Replacements in a minibinder directed at an Enterobacterales acyl-CoA dehydrogenase

Target, an acyl-CoA dehydrogenase from Enterobacterales (possibly a single domain): MKNTTALLALILTATSASATEYTRPNASLILTPDGHNMAFSINSSYGETTGVCNMEGVAQTVPPMSGQKGRWVWSDNNSQCVAVISEIRSGLVEITTKGCDGYCGLSAAGSMDGRYHQ

Starting minibinder, 72 residues: DEYKEIEKKIIELYDKYKGGKKKDIKEFKRYIEKIREKVRKAFKKGKKSAEAQKFYLFLEAVLIELEKLEAN

The target site comprises strand residues, including Gln60, Arg71, Val73, Val82, Val84, Thr96 and Lys98, and a loop running from Val62 to Ser66. In the starting design, binder helix 3 lies across the strands, while helix 1 meets the loop. The structures and binding outcomes described here are all predictions, with no experimental measurement behind them. Each trial modifies the incumbent, meaning the best design so far, and is compared with it.

Trial 1. L57G is predicted to weaken binding greatly. Binder Leu57, on helix 3, rests against target Gln60 and Val73, whereas glycine only grazes Val73. New packing by binder Ile11, Ala61 and Ile64 does not compensate. The replacement probably leaves a gap over the strands, and the flexibility of glycine may also loosen the helix. The starting design remains the incumbent.

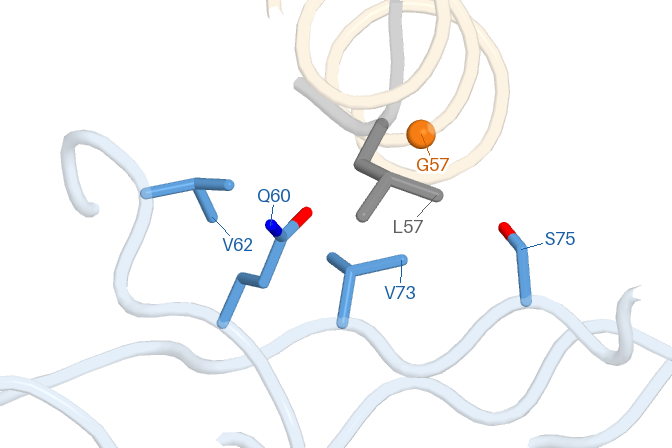
L57G with target Gln60, Val62, Val73 and Ser75, showing the old side chain in gray, the new residue in orange and target residues in blue. In every panel, a dashed line is a polar contact in that particular model; only those that persist from model to model count as bonds in the text.

Trial 2. E67K is expected to reduce affinity. Binder Glu67, on helix 3, forms a salt bridge with target Lys98, and the replacement turns that pair into neighboring positive charges. Binder Glu60 takes up a bridge to Lys98, but binder Arg36 brings further positive charge close to it. Repulsion plausibly outweighs the substitute bridge, and Glu67 is retained.

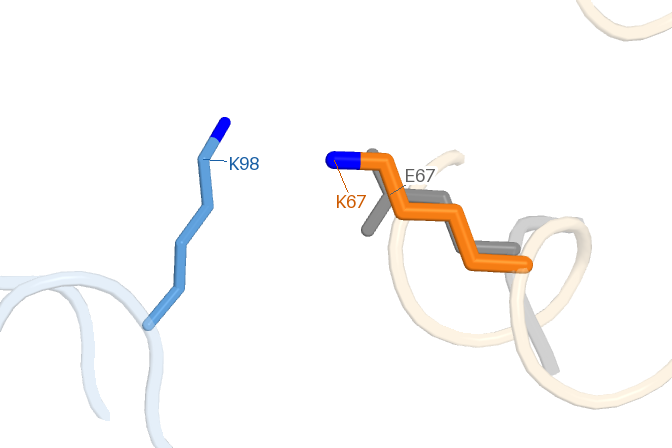
E67K beside target Lys98.

Trial 3. For A61D, the predicted effect is strongly negative. Binder Ala61, on helix 3, sets its methyl group against target Val84; with aspartate there, no reliable binding arrangement emerges. A likely reason is that a larger, charged side chain must shed its water to occupy a close, nonpolar contact. Alanine stays.

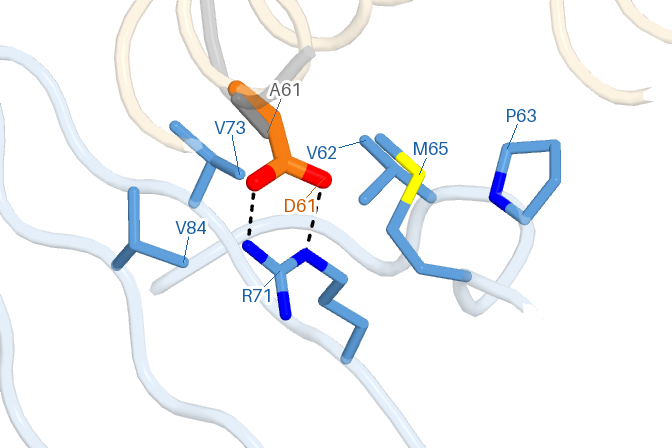
A61D with target Val62, Pro63, Met65, Arg71, Val73 and Val84.

Trial 4. I11L is predicted to diminish binding. Binder Ile11, on helix 1, skims the target loop from Pro63 to Ser66. Leucine makes firmer contact with target Met65, against which binder Glu65 now also packs. These added contacts do not explain the loss, and the replacement is dropped.

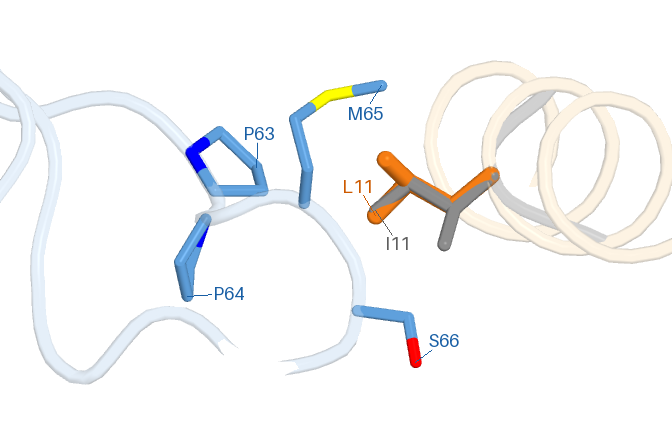
I11L alongside target Pro63, Pro64, Met65 and Ser66.

Trial 5. Together, L57F, A61G and I64N are expected to reduce affinity sharply. In the incumbent, binder Leu57 contacts target Gln60 and Val73, binder Ala61 meets target Val84, and binder Ile64 lies against target Val82, Thr96 and Lys98. The variant cannot be placed on the target with confidence. Added bulk at 57, a lost methyl at 61 and a polar amide at 64 could each disturb this nonpolar stripe, but their effects cannot be separated. None is kept.

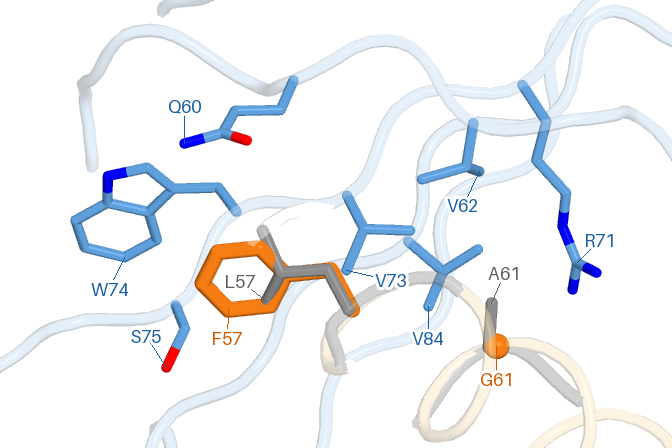
L57F and A61G, superimposed on the incumbent's pose, with target Gln60, Val62, Arg71, Val73 and Val84 among the residues drawn.

Trial 6. D1S is predicted to strengthen binding. Neither aspartate nor serine at the binder's N-terminus makes a steady contact with the target, so the interface offers no explanation. An indirect effect of removing a negative charge ahead of helix 1 is possible. This variant becomes the incumbent.

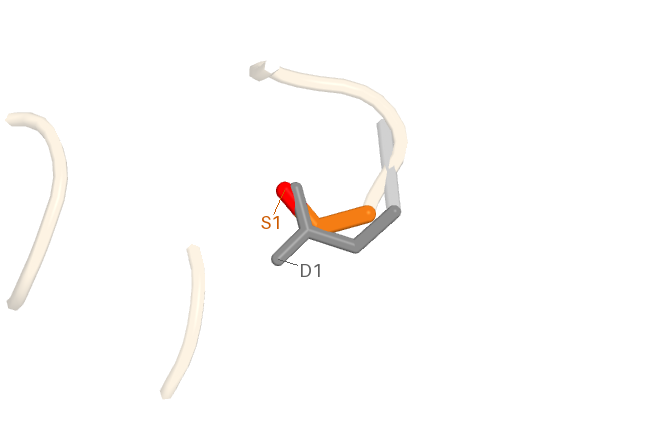
D1S, with no target residue near enough to be drawn.

Trial 7. D15L is expected to hurt binding. Binder Asp15, on helix 1, hydrogen-bonds to target Ser66, whereas leucine merely rests against it. Binder Lys18 gains a hydrogen bond to that serine and binder Lys68 packs against target Thr96, without making up the difference. A small hydroxyl side chain in a loop is probably better matched by the carboxylate than by a hydrocarbon. Asp15 is kept.

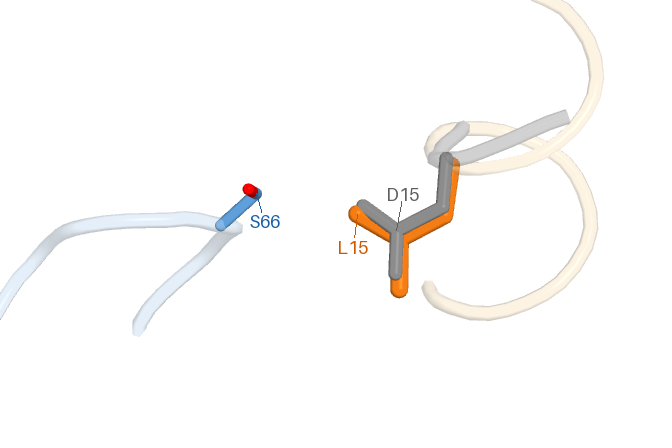
D15L next to target Ser66.

Trial 8. The combination of Y14F, K54R and K68L is expected to enhance affinity. On helix 1, binder Phe14 preserves the tyrosine's contact with target Met65, and binder Ile11 now packs there too. On helix 3, binder Arg54 only brushes target Gln60, Thr61 and Val62, where lysine had rested on Gln60. Binder Leu68 gives up a salt bridge to target Glu94 and has only marginal contact with target Thr96. A more nonpolar setting for Met65 may contribute, although this trial isolates no single cause. All three replacements are carried forward.

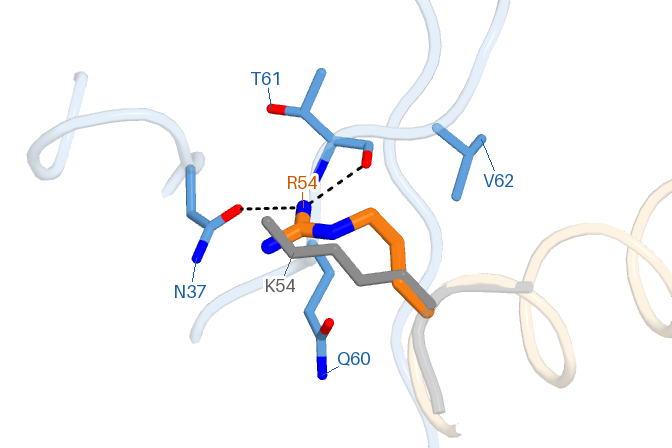
K54R with target Asn37, Gln60, Thr61 and Val62.

Trial 9. R54K leaves predicted binding essentially unchanged. Returning binder position 54 to lysine restores packing against target Gln60 in place of arginine's glancing contacts. The two long, basic side chains appear interchangeable, which suggests that the gain in trial 8 comes from Y14F, K68L or both. The incumbent keeps Arg54.

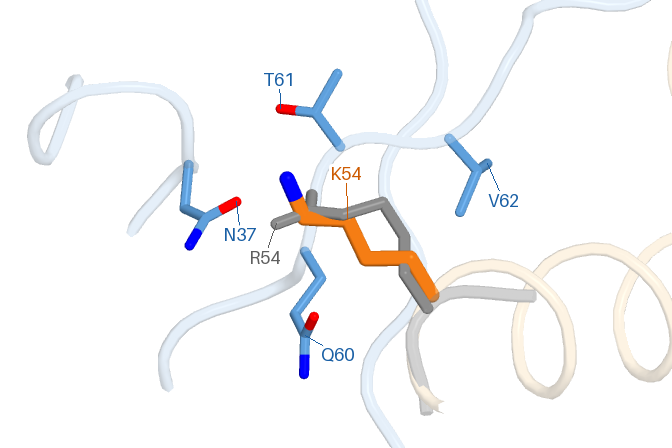
R54K with target Asn37, Gln60, Thr61 and Val62.

Trial 10. The predicted effect of E7L is neutral. Glutamate and leucine at this helix 1 position both lie against target Pro63, so the contact probably relies on side-chain carbons more than on charge. Binder Phe58 and binder Val62 gain contacts with target Met65, with no evident benefit. The replacement is not adopted.

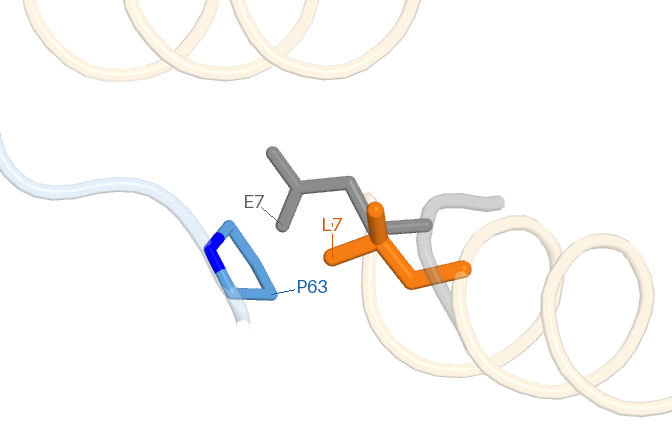
E7L beside target Pro63.

Trial 11. R54N, A61F and E65Y are jointly predicted to diminish binding severely. In the incumbent, binder Arg54 lies near target Gln60, binder Ala61 meets target Val84, and binder Glu65 both packs against and forms a salt bridge with target Arg71. The variant has no dependable pose. Crowding by a ring at 61 and loss of the charge pair at 65 are plausible causes, though neither is tested alone here. The incumbent stands.

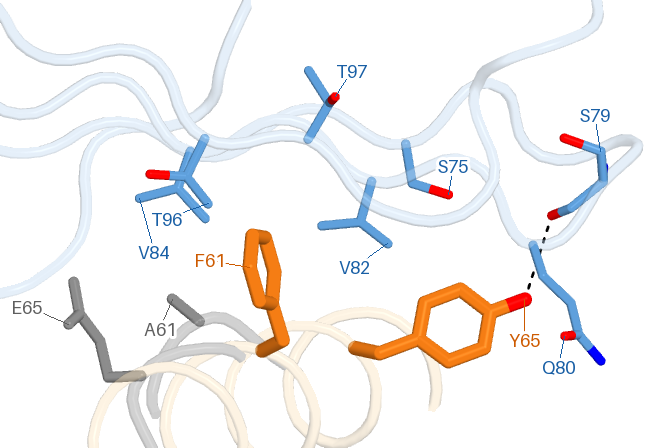
A61F and E65Y with target Ser75, Ser79, Gln80, Val82, Val84, Thr96 and Thr97.

Trial 12. With E7Q, D24Y and F28L, expected affinity stays about the same. Binder Gln7 maintains the contact with target Pro63, again suggesting that charge is dispensable there. Binder positions 24 and 28, on helix 2, have no lasting contact with the target before or after. Binder Val62 picks up target Met65, as in trial 10. None of the three replacements is carried forward.

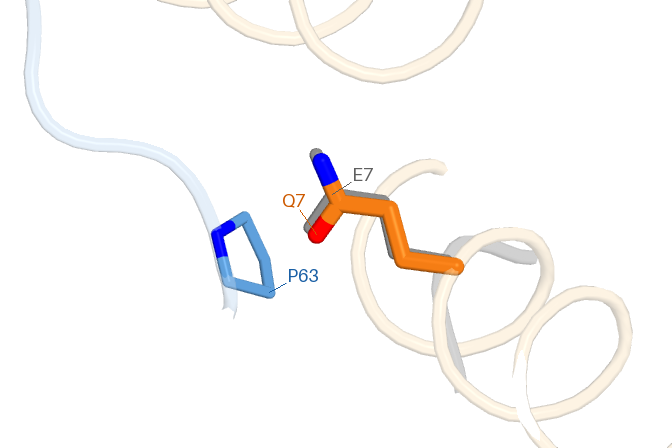
E7Q beside target Pro63.

Trial 13. E65Y alone is expected to hurt binding substantially. It removes the carboxylate through which binder Glu65 pairs with target Arg71, and the binder's placement becomes uncertain. Tyrosine can stack against arginine in other settings, but apparently cannot stand in for the salt bridge here. This replacement could by itself account for trial 11, although that does not show the other two to be harmless. It is discarded.

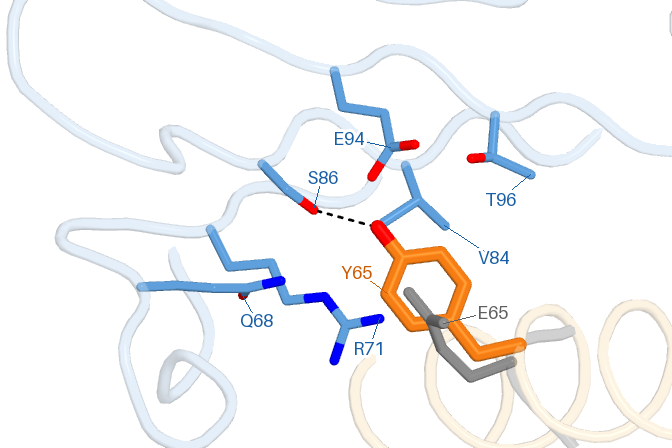
E65Y with target Gln68, Arg71, Val84, Ser86, Glu94 and Thr96.

Trial 14. For E7D, I11T and E65L together, the predicted effect is strongly negative. The original binder residues contact target Pro63, Met65 and Arg71, respectively, and the variant's pose is too uncertain to assign new contacts. Loss of the acid at 65 would agree with trial 13, but the shorter, polar side chains on helix 1 may also cover the target loop less well. The incumbent is unchanged.

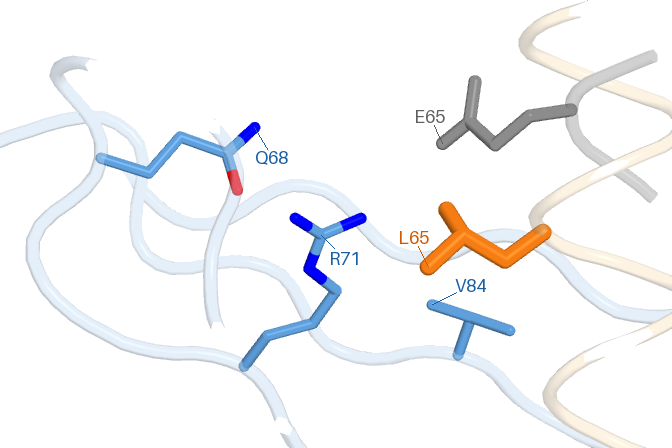
E65L with target Gln68, Arg71 and Val84.

Trial 15. E65F is predicted to weaken binding markedly. Unlike binder Glu65, phenylalanine offers target Arg71 no negative charge, and the modelled complex again lacks a reliable arrangement. The similar results with tyrosine and phenylalanine point to the missing charge, the bulky ring or both, more than to the tyrosine hydroxyl. The variant is set aside.

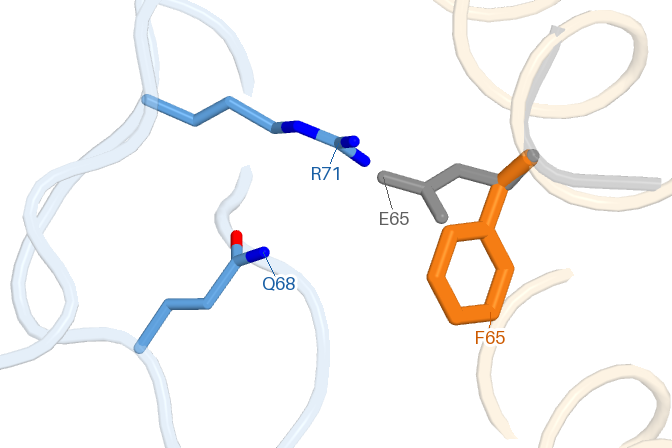
E65F, superimposed on the incumbent's pose, with target Gln68 and Arg71.

Trial 16. R54D is expected to reduce affinity greatly. Binder Arg54 has only light contact with target Gln60, Thr61 and Val62, yet the aspartate variant cannot be positioned with confidence. Those contacts do not explain so large an effect. Since lysine serves about as well as arginine, the position may favor length, positive charge or both, and aspartate is also a poorer helix former. Arg54 remains.

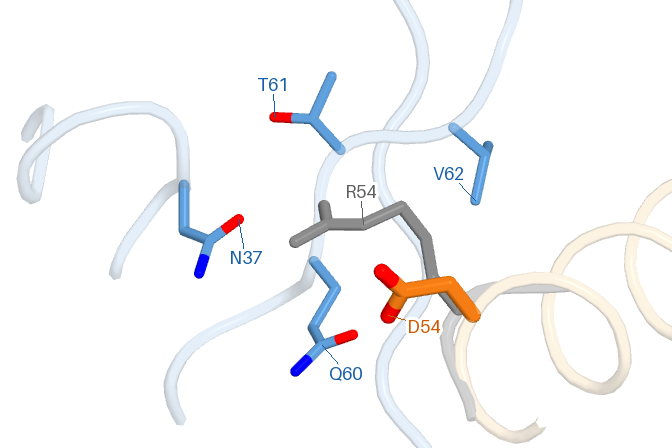
R54D with target Asn37, Gln60, Thr61 and Val62.

Trial 17. E65D is predicted to boost binding. Binder Asp65 keeps the salt bridge with target Arg71 while giving up glutamate's packing against it, and binder Val62 gains contact with target Met65. Taken with the aromatic replacements, this suggests that charge matters more than packing at binder position 65, and that the shorter acid may suit the spacing better. The added Met65 contact is unlikely to be the whole reason, since it also appears in neutral trials 10 and 12. The variant becomes the incumbent.

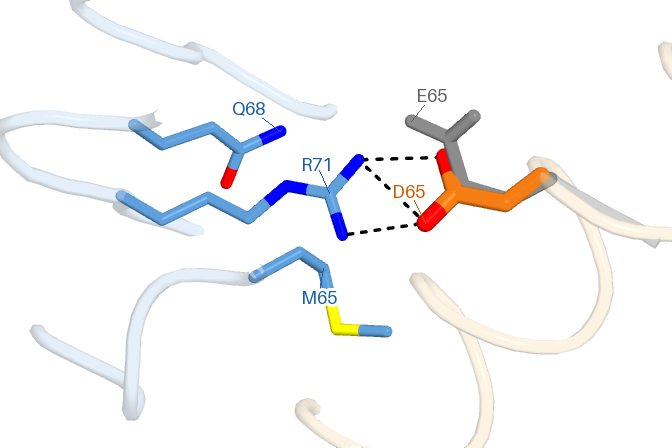
E65D with target Met65, Gln68 and Arg71.

Trial 18. A61E is predicted to diminish binding sharply. The small contact between binder Ala61 and target Val84 gives way to a complex with no well-defined pose. Glutamate reaches farther than the aspartate of trial 3 and suits helices better, yet fares similarly, so charge or bulk against the nonpolar surface is the likelier problem. Ala61 is retained.

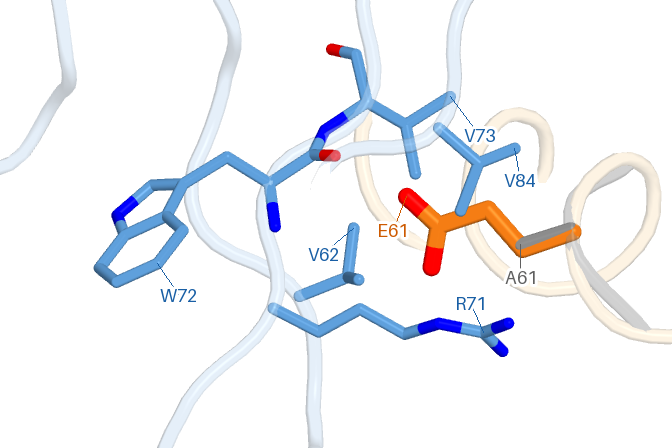
A61E, superimposed on the incumbent's pose, with target Val62, Arg71, Trp72, Val73 and Val84.

The best design overall is that of trial 17, carrying D1S, Y14F, K54R, E65D and K68L. It is predicted to bind far better than the starting design, and its interface is modelled with confidence.

Final sequence: SEYKEIEKKIIELFDKYKGGKKKDIKEFKRYIEKIREKVRKAFKKGKKSAEAQRFYLFLEAVLIDLELLEAN

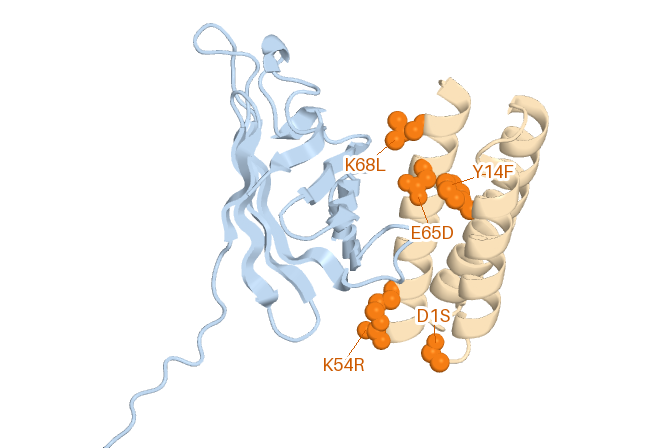
The whole final complex, with the target in pale blue, the binder in pale orange and side chains that differ from the start as orange spheres.

The predictions favor a binder whose helix 3 lays a nonpolar stripe across the target strands. Binder Leu57 covers target Gln60 and Val73, the small Ala61 sits on target Val84, and binder Ile64 reaches target Val82, Thr96 and Lys98. Glycine at 57 and either acid at 61 are strongly disfavored, while the evidence for 64 comes only from a combined trial. Binder Phe58 and Glu60 add packing against the loop and target Val82, respectively, but are never varied.

Around this stripe, the predictions favor complementary charge: an acid at binder position 65 for target Arg71, preferably aspartate, and glutamate at 67 for target Lys98. Aromatic rings at 65 and lysine at 67 are to be avoided. Binder position 54 accepts lysine or arginine, but not aspartate.

At the target loop, the favored design surrounds Met65 with binder Ile11, Phe14 and Val62, and offers target Ser66 a hydrogen bond from binder Asp15. Binder position 7 tolerates glutamate, glutamine or leucine against target Pro63. Leucine at binder position 11 or 15 is expected to weaken binding despite new packing, so the fit and polarity of each side chain appear to matter more than added contact.